Fitting an antibody to a Streptomyces monooxygenase

An arginine on a helix, close to a patch of phenylalanine, valine and alanine side chains, is the most distinctive residue of this site. The target is an antibiotic biosynthesis monooxygenase from an unclassified Streptomyces, and the binder is an antibody Fv. Every structure and binding outcome here comes from computation, with no experimental measurement behind it.

Target sequence: MSDDGTYWSSASWQVTEGKADEFIARWTDFLNWTNETTDGVLSGRLVRDAGDPHHFLSFGSWRDADAIDAWRADPQFAVHFGACRAVCEDVRAASYEVVVSG

Starting design: VH: QVQLQQSGTELKKPGASVKISCKATGYLSPHDAMEWIKQRPGHGLEWIGEIFPKKGRTNYNENFKGKATFTANTSSNTVYMQLSSLTSEDSAVYYCARRDIITDRRYWGQGTLVTVSA VL: DIVMTQSQKFMSTSVGDRVSVTCKASQNVYELLAWYQEKPGQSPKTLIYSVSKRFSGVPDRFTGSASGTDFTLTITNVQSEDLAEYFCQQNVKYPFTFGGGTKLEIK

Here is the predicted structure of the unmutated complex.
Amino acid sequence: MSDDGTYWSSASWQVTEGKADEFIARWTDFLNWTNETTDGVLSGRLVRDAGDPHHFLSFGSWRDADAIDAWRADPQFAVHFGACRAVCEDVRAASYEVVVSG
Amino acid sequence: QVQLQQSGTELKKPGASVKISCKATGYLSPHDAMEWIKQRPGHGLEWIGEIFPKKGRTNYNENFKGKATFTANTSSNTVYMQLSSLTSEDSAVYYCARRDIITDRRYWGQGTLVTVSA
Amino acid sequence: DIVMTQSQKFMSTSVGDRVSVTCKASQNVYELLAWYQEKPGQSPKTLIYSVSKRFSGVPDRFTGSASGTDFTLTITNVQSEDLAEYFCQQNVKYPFTFGGGTKLEIK
Repeated sequence: MSDDGTYWSSASWQVTEGKADEFIARWTDFLNWTNETTDGVLSGRLVRDAGDPHHFLSFGSWRDADAIDAWRADPQFAVHFGACRAVCEDVRAASYEVVVSG
Repeated sequence: QVQLQQSGTELKKPGASVKISCKATGYLSPHDAMEWIKQRPGHGLEWIGEIFPKKGRTNYNENFKGKATFTANTSSNTVYMQLSSLTSEDSAVYYCARRDIITDRRYWGQGTLVTVSA
Repeated sequence: DIVMTQSQKFMSTSVGDRVSVTCKASQNVYELLAWYQEKPGQSPKTLIYSVSKRFSGVPDRFTGSASGTDFTLTITNVQSEDLAEYFCQQNVKYPFTFGGGTKLEIK
């Protein structure tokens, strides 16, 4: 899947000790929902922190910033994101614009 | 720490309009929804709607379409609600709230009393 | 609209007691349920968000739980300052509706 999108979503997930496998399953469901229903998503990745097995970063690549906003405004986003958050101690998220590509 | 400061008490006649404000301290992100909630004695709390100030997107409770209008001044971190064609049913305390859609946390303003009487 | 029902309009308790405030949703609201406290003469304050997560500064004697569409705010070791009205709210579907409120009186 191409990740040449101009706009990116990202979140940092501090998962509750012992819940990493469950978090990965919930995030996978969230990704599947996003891919099946959301216009403008290009790719998604979940990566694990090599120094903390309960810390993850997620990334989404998007065609435009309005697609990110529409995705986050969908009531089903709150359901899926909330399911992931429920097994975390903390979550932080932001939107980004690509300023350097190589 | 986010704090919300609402404008002061309003005394109005039926048929007038009123515009009340809510100013947030600190940074408002694209994930921040600024909401308005009505409280009347005996009617509990009613969600009026929300504005996402950075993009201007609004969502209204159908019961308040045509009654309430939201606007924002992003340079001052201030949102406004205008209530039109006031009647006694509009007499209430109106709260603004900031909701972070990422964490689902909500911060409440102190409320603004609007009284509509002849 | 999703109807949030707090069947207990008034409750009376004593300092040191355990009390439970209940809220029922008319349809699934998942984890998107919050509890607010409104003390006399004050604005509402968030106590609990996402069913069971405490807001900053909220004592651990406040806990939230759920069973299906039935939600509970439990207050243990009730203090005199807990005199307030308690509201639930769902954040699943517009409009984001509130329960009718439960007024807690401390003897």

The prefixes H: and L: mark the binder's heavy and light chains, and residues without a prefix belong to the target. Numbering runs sequentially along each chain. Each round mutates the reference, the best design so far, and is compared with it.

Problem: H:Lys55, in CDR-H2, forms a salt bridge with Asp69, and L:Ser50, in CDR-L2, hydrogen bonds to Arg85. Does mutating H:lysine 55 to glutamate and L:serine 50 to alanine weaken the interaction?

Solution: Yes, it is predicted to weaken, and the starting design remains the reference. Both new residues only graze the target. Glutamate puts a negative charge beside Asp69 and alanine has no hydroxyl to offer Arg85, so either could be responsible.

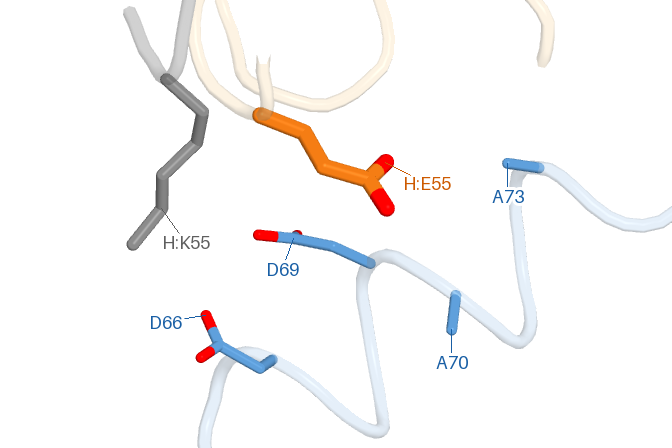
H:lysine 55 to glutamate near Asp66, Asp69, Ala70 and Ala73, with the old side chain gray, the new one orange and the target's residues blue. Dashes in these pictures mark polar contacts in a single prediction; the text follows the consensus of the predictions, so the two can differ.

Problem: L:Lys53, in CDR-L2, hydrogen bonds to the backbone of Cys88. After L:lysine 53 to asparagine, how well does the binder bind?

Solution: Less well than before, by prediction, so the mutation is dropped. The model no longer places the antibody with confidence. Asparagine may be too short to reach that backbone, and it lacks lysine's charge.

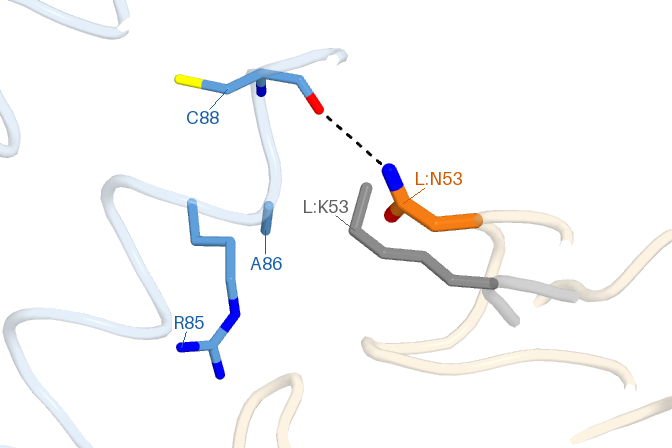
L:lysine 53 to asparagine, with Arg85, Ala86 and Cys88.

Problem: In CDR-H3, H:Ile102 rests against Phe81, Val91 and Ala93 while its backbone hydrogen bonds to Arg85, which H:Asp104 brushes. With H:isoleucine 102 to serine and H:aspartate 104 to glutamine, does binding go down?

Solution: Yes, predicted binding falls sharply, and neither mutation is kept. No reliable pose emerges. A small polar serine would leave the hydrophobic patch unfilled, a plausible cause, although the glutamine may contribute.

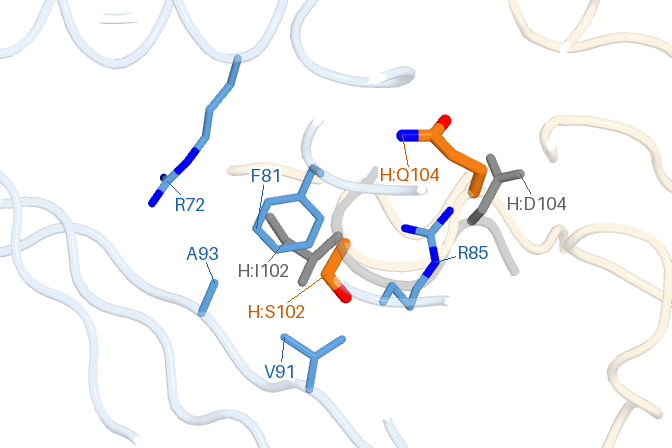
H:isoleucine 102 to serine and H:aspartate 104 to glutamine, laid onto the reference pose with Arg72, Phe81, Arg85, Val91 and Ala93.

Problem: L:Tyr30, in CDR-L1, leans on Val79, and L:Lys53 bonds to the Cys88 backbone. Assume L:tyrosine 30 to lysine and L:lysine 53 to serine are introduced. Is binding predicted to drop?

Solution: Yes, steeply, and the reference stands. The pose becomes uncertain. Losing the ring against valine and shortening residue 53 could both matter, and this round cannot separate them.

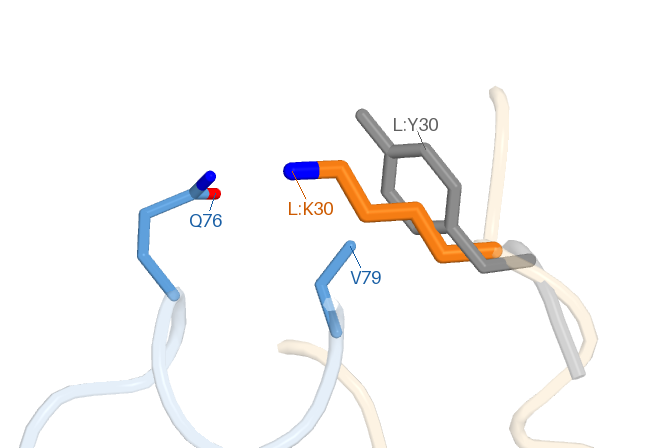
L:tyrosine 30 to lysine, laid onto the reference pose with Gln76 and Val79.

Problem: H:Ile102 fills the patch of Phe81, Val91 and Ala93. Is H:isoleucine 102 to glutamate, on its own, beneficial, detrimental or neutral?

Solution: Strongly detrimental in the prediction, so isoleucine stays. The model finds no convincing placement. Burying a carboxylate among nonpolar groups costs it its water, and together with the serine variant this suggests the position needs a hydrophobic side chain.

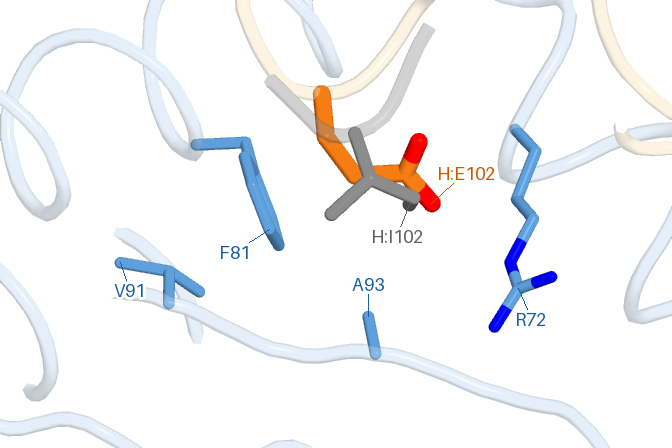
H:isoleucine 102 to glutamate, with Arg72, Phe81, Val91 and Ala93.

Problem: H:Thr103 lightly touches Arg85 and Val91, L:Tyr30 lies on Val79, and L:Lys53 reaches the Cys88 backbone. Do H:threonine 103 to isoleucine, L:tyrosine 30 to tryptophan and L:lysine 53 to arginine weaken the interaction?

Solution: Yes, the computed interaction is far weaker, and all are discarded. There is no dependable pose to inspect. Each new side chain is larger, so crowding is possible, and keeping a positive charge at 53 does not rescue this combination.

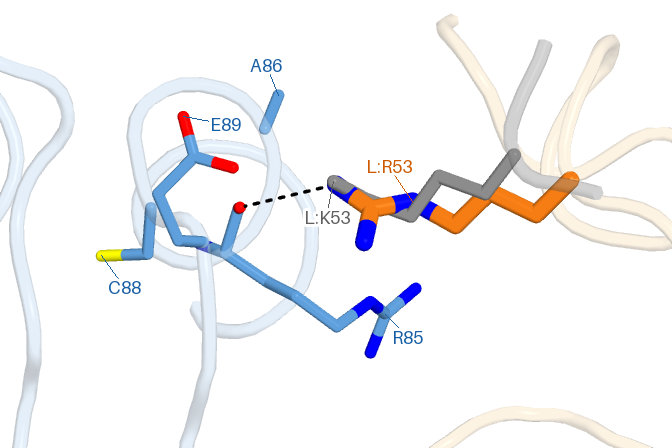
L:lysine 53 to arginine, with Arg85, Ala86, Cys88 and Glu89.

Problem: H:Ile101 packs against Arg72, H:Arg57 skims Asp69 and Ala73, and L:Tyr94, in CDR-L3, skims Ala73. After H:arginine 57 to glycine, H:isoleucine 101 to arginine and L:tyrosine 94 to threonine, how well does the binder bind?

Solution: The model expects weaker binding, so the reference is unchanged. The glycine and threonine make no lasting contact, and H:Arg101 only brushes Arg72, Ala73 and Arg85. Repulsion between arginines may add to the cost of trimming the other side chains.

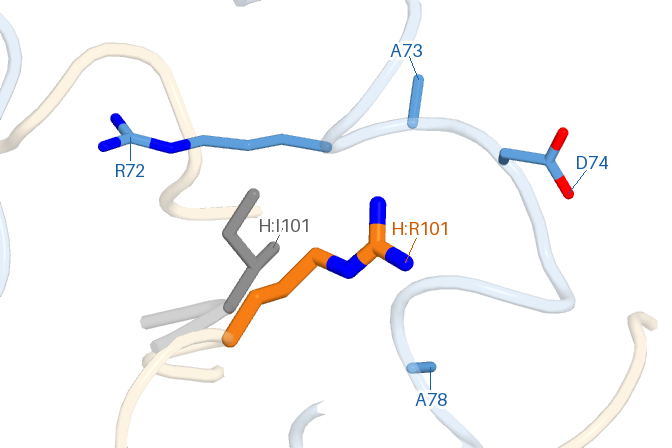
H:isoleucine 101 to arginine, with Arg72, Ala73, Asp74 and Ala78.

Problem: L:Lys53 donates its hydrogen bond to the Cys88 backbone. Does binding go down with L:lysine 53 to tyrosine alone?

Solution: Yes, predicted binding goes down a long way, and lysine is retained. The placement is again unreliable. Every variant replacing this lysine loses its pose, which suggests that a slender, flexible chain ending in an amine suits this spot.

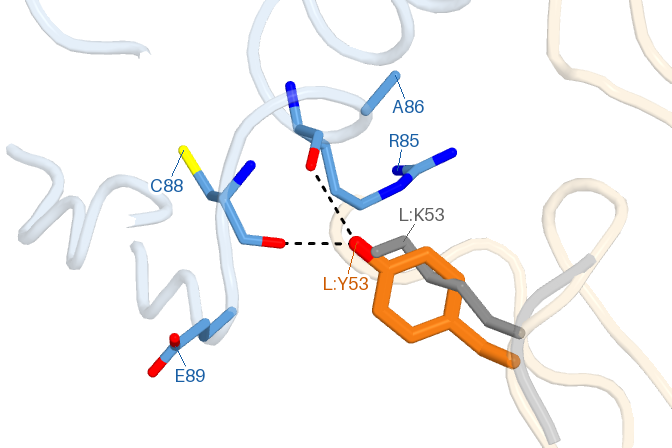
L:lysine 53 to tyrosine, with Arg85, Ala86, Cys88 and Glu89.

Problem: L:Ser50 hydrogen bonds to Arg85. Assume L:serine 50 to glutamine is introduced. Is binding predicted to drop?

Solution: No, it is predicted to rise greatly, and this variant becomes the reference. Glutamine hydrogen bonds to the backbones of Arg85 and Cys88, and the pose shifts. H:Arg57 gains a salt bridge with Asp66 and packing on Ala70, and H:Asn59 bonds to the Ala73 backbone. L:Tyr30 leaves Val79, while L:Leu32 leaves Ala78 and Val79. The longer amide probably reaches backbone groups that serine cannot, reseating the whole antibody.

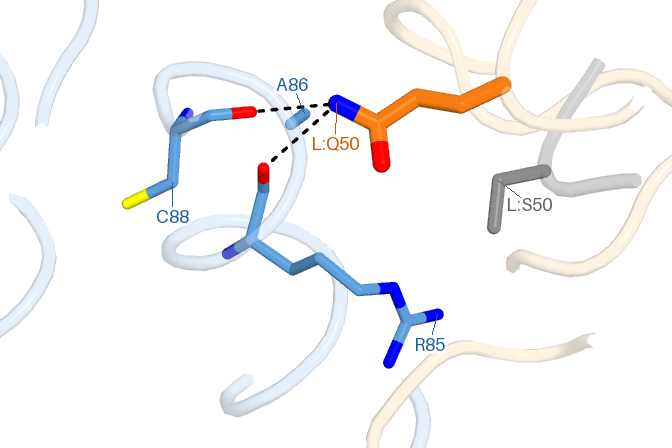
L:serine 50 to glutamine, with Arg85, Ala86 and Cys88.

Problem: L:Leu32, in CDR-L1, now sits against Gly82 and Ala86. Is L:leucine 32 to proline beneficial, detrimental or neutral?

Solution: It is computed to be highly detrimental and is not kept. Proline just grazes Arg85, and the pose moves. L:Gln50 loses its bond to the Arg85 backbone, H:Ile102 its contact with Arg92, and L:Tyr30 its contact with Arg26. Proline's short reach and constrained backbone probably unsettle the loop.

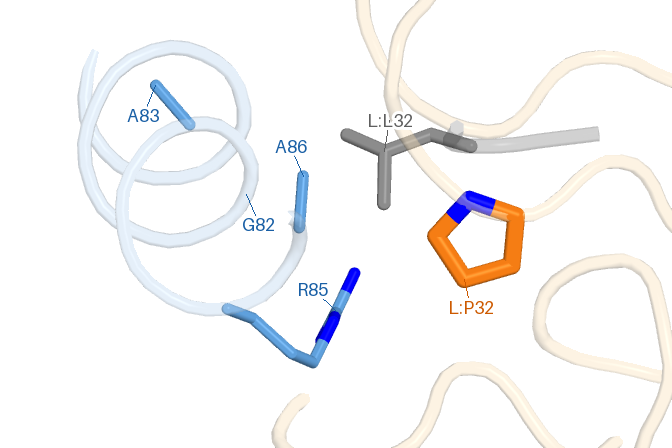
L:leucine 32 to proline, with Gly82, Ala83, Arg85 and Ala86.

Problem: In this pose H:Lys55 pairs with Asp66, L:Leu32 covers Gly82 and Ala86, and L:Tyr94 rests on Pro75 and Ala78. Do H:lysine 55 to histidine, L:leucine 32 to glutamate and L:tyrosine 94 to isoleucine weaken the interaction?

Solution: No, the modelled interaction tightens, and all three enter the reference. L:Glu32 keeps the Gly82 contact and forms a salt bridge with Arg85, H:His55 lies against Asp69, and L:Ile94 stays on Pro75. H:Ile101 gains Phe77 and L:Tyr30 gains Gly82 and Ala86, while H:Ile102 loses Val91 and H:Asp104 loses its packing and salt bridge with Arg85. Glutamate may be a better placed partner for that arginine, but no mutation here is tested alone.

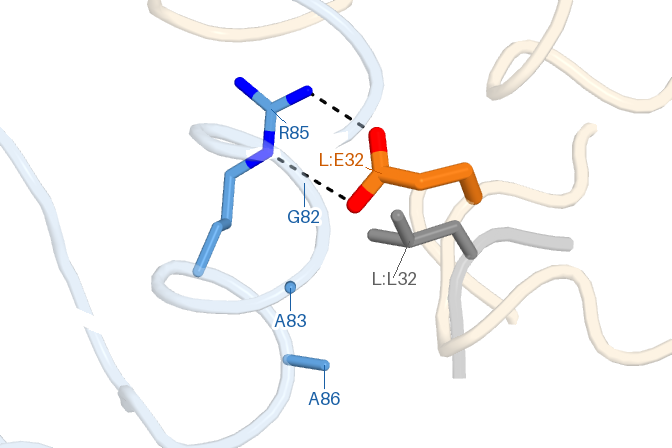
L:leucine 32 to glutamate, with Gly82, Ala83, Arg85 and Ala86.

Problem: L:Lys93, in CDR-L3, makes only glancing contact with Val79. After L:lysine 93 to serine, how well does the binder bind?

Solution: About as well as before, by prediction, so the reference keeps lysine. Serine has no persistent contact with the target, and this peripheral position seems to contribute little.

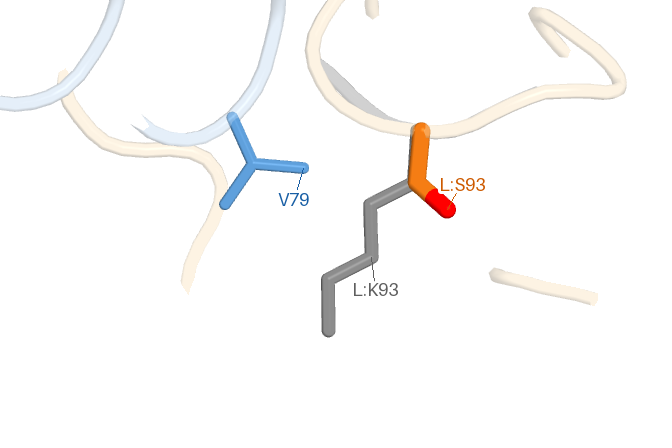
L:lysine 93 to serine, with Val79.

Problem: H:Asp104 now only brushes Arg85, and L:Glu31, in CDR-L1, packs against Ala86. With H:aspartate 104 to glycine and L:glutamate 31 to asparagine, does binding go down?

Solution: No, predicted binding goes up, and both mutations are carried forward. The new residues touch the same partners, while H:Ile101 loses its Phe77 contact and a backbone hydrogen bond to Arg85. The contacts do not explain the gain. Shedding negative charges that lack firm partners might help.

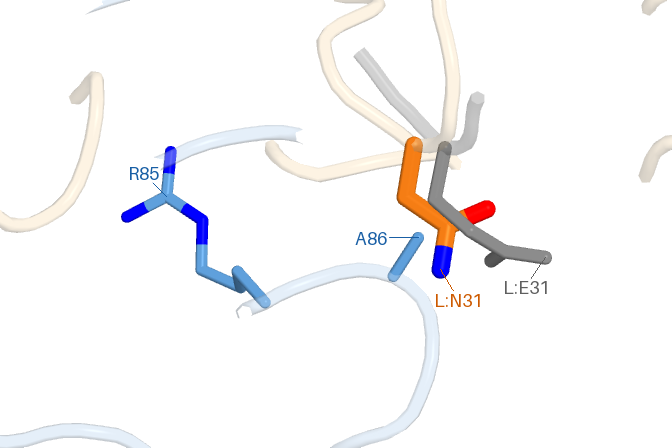
L:glutamate 31 to asparagine, with Arg85 and Ala86.

Problem: H:Phe52, in CDR-H2, lies on Ala73, and L:Tyr30 covers Gly82, Ala83 and Ala86. Assume H:phenylalanine 52 to tryptophan and L:tyrosine 30 to phenylalanine are introduced. Is binding predicted to drop?

Solution: No, it is predicted to stay about level, and the reference stands. Both rings keep the same partners. H:His31 gains a hydrogen bond to Arg72 and H:Lys54 packs and pairs with Asp69, without net benefit. A flat aromatic face seems sufficient over these small residues.

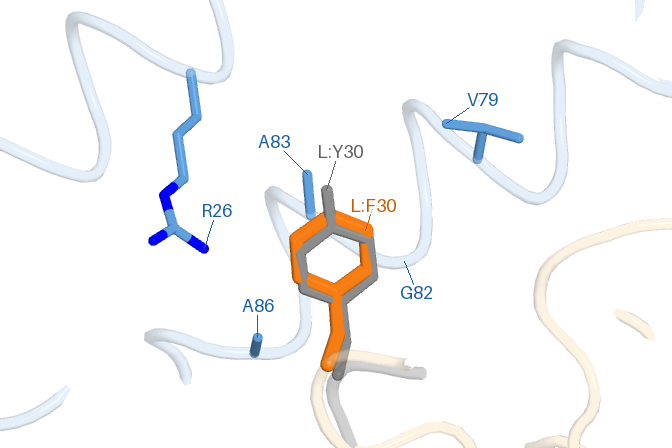
L:tyrosine 30 to phenylalanine, with Arg26, Val79, Gly82, Ala83 and Ala86.

Problem: H:His55 touches Asp69, H:Arg57 pairs with Asp66 and lies over Ala70 and Ala73, and L:Tyr30 covers Gly82, Ala83 and Ala86. Taken together, are H:histidine 55 to lysine, H:arginine 57 to methionine and L:tyrosine 30 to glutamate beneficial, detrimental or neutral?

Solution: Detrimental in the model, so none is adopted. H:Lys55 takes over the Asp66 salt bridge, and H:Met57 rests on Asp69, Ala70 and Ala73. L:Glu30 pairs with Arg26 but leaves Gly82. New hydrogen bonds run from H:His31 to Arg72 and from the H:Ile101 backbone to Arg85. These polar contacts may not repay the loss of the ring and the arginine.

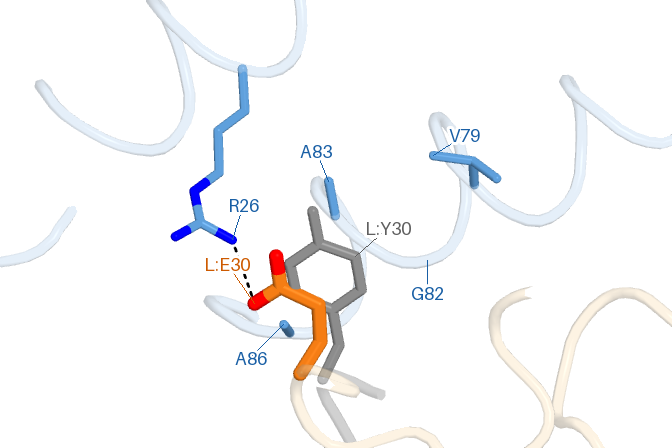
L:tyrosine 30 to glutamate, with Arg26, Val79, Gly82, Ala83 and Ala86.

Problem: H:Phe52 rests its ring on Ala73. Does H:phenylalanine 52 to tyrosine weaken the interaction?

Solution: No, the predicted interaction is essentially unaffected, and phenylalanine stays. Tyrosine makes the same contact, its hydroxyl apparently adding nothing.

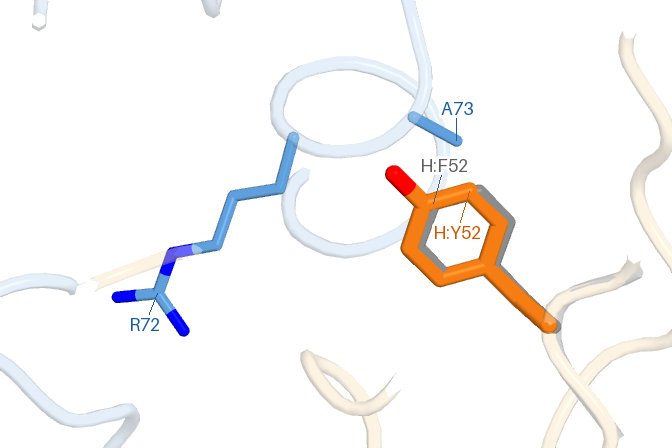
H:phenylalanine 52 to tyrosine, with Arg72 and Ala73.

Problem: L:Glu32 touches Gly82 and pairs with Arg85, L:Gln50 now packs against Arg85, and L:Ile94 sits on Pro75. After L:glutamate 32 to glutamine, L:glutamine 50 to methionine and L:isoleucine 94 to serine, how well does the binder bind?

Solution: Far less well, the prediction says, and the reference holds. The salt bridge becomes a hydrogen bond, methionine still lies against Arg85, and serine hardly reaches Pro75. L:Tyr30 trades Gly82 for Arg26, H:Ile102 regains Val91, and the H:Ile101 backbone bonds to Arg85. Less polar support around Arg85 and less cover on Pro75 are likely costs, though their shares are unknown.

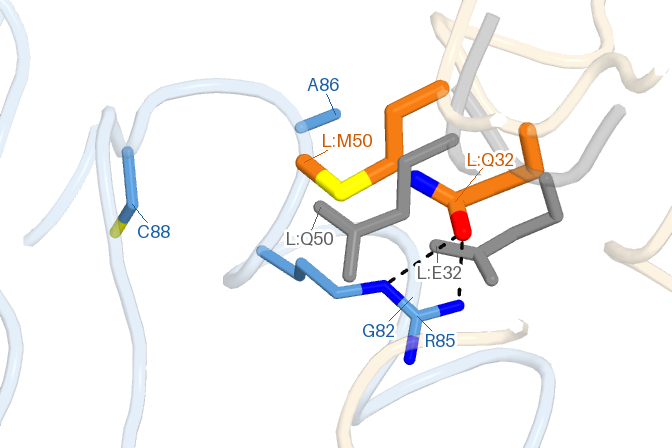
L:glutamate 32 to glutamine and L:glutamine 50 to methionine, with Gly82, Arg85, Ala86 and Cys88.

The best design overall carries H:His55, H:Gly104, L:Asn31, L:Glu32, L:Gln50 and L:Ile94. It has a confidently modelled interface and is predicted to bind far better than the start.

Final design: VH: QVQLQQSGTELKKPGASVKISCKATGYLSPHDAMEWIKQRPGHGLEWIGEIFPKHGRTNYNENFKGKATFTANTSSNTVYMQLSSLTSEDSAVYYCARRDIITGRRYWGQGTLVTVSA VL: DIVMTQSQKFMSTSVGDRVSVTCKASQNVYNELAWYQEKPGQSPKTLIYQVSKRFSGVPDRFTGSASGTDFTLTITNVQSEDLAEYFCQQNVKIPFTFGGGTKLEIK

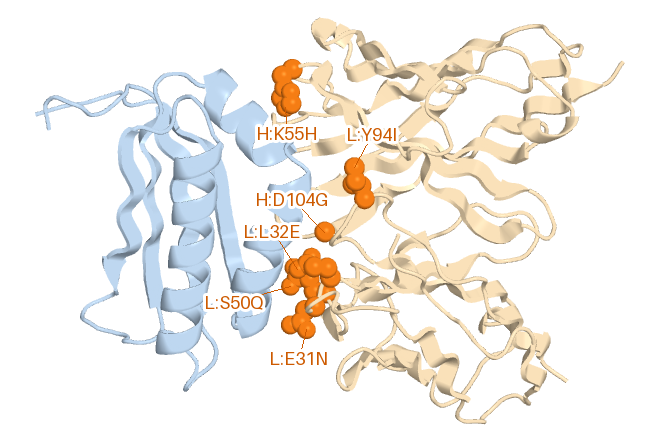
The whole final complex, with the target pale blue, the binder pale orange and the side chains that differ from the start as orange spheres.

The predictions favor a binder built around Arg85, with glutamine at L:50, glutamate at L:32 and the backbone of H:102 all engaging it. The clearest single-mutation evidence supports that glutamine, hydrophobic isoleucine at H:102 against Phe81 and Ala93, and lysine at L:53, which finally bonds to the Glu89 backbone.

Around this core, with evidence mostly from combined mutations, they favor aromatic rings at L:30 over Gly82, Ala83 and Ala86 and at H:52 over Ala73, arginine at H:57 for Asp66, and isoleucines at H:101 against Arg72 and L:94 against Pro75. They argue against polar side chains at H:102, proline at L:32 and replacing L:Lys53, and more tentatively against like charges facing Asp69 or Arg72.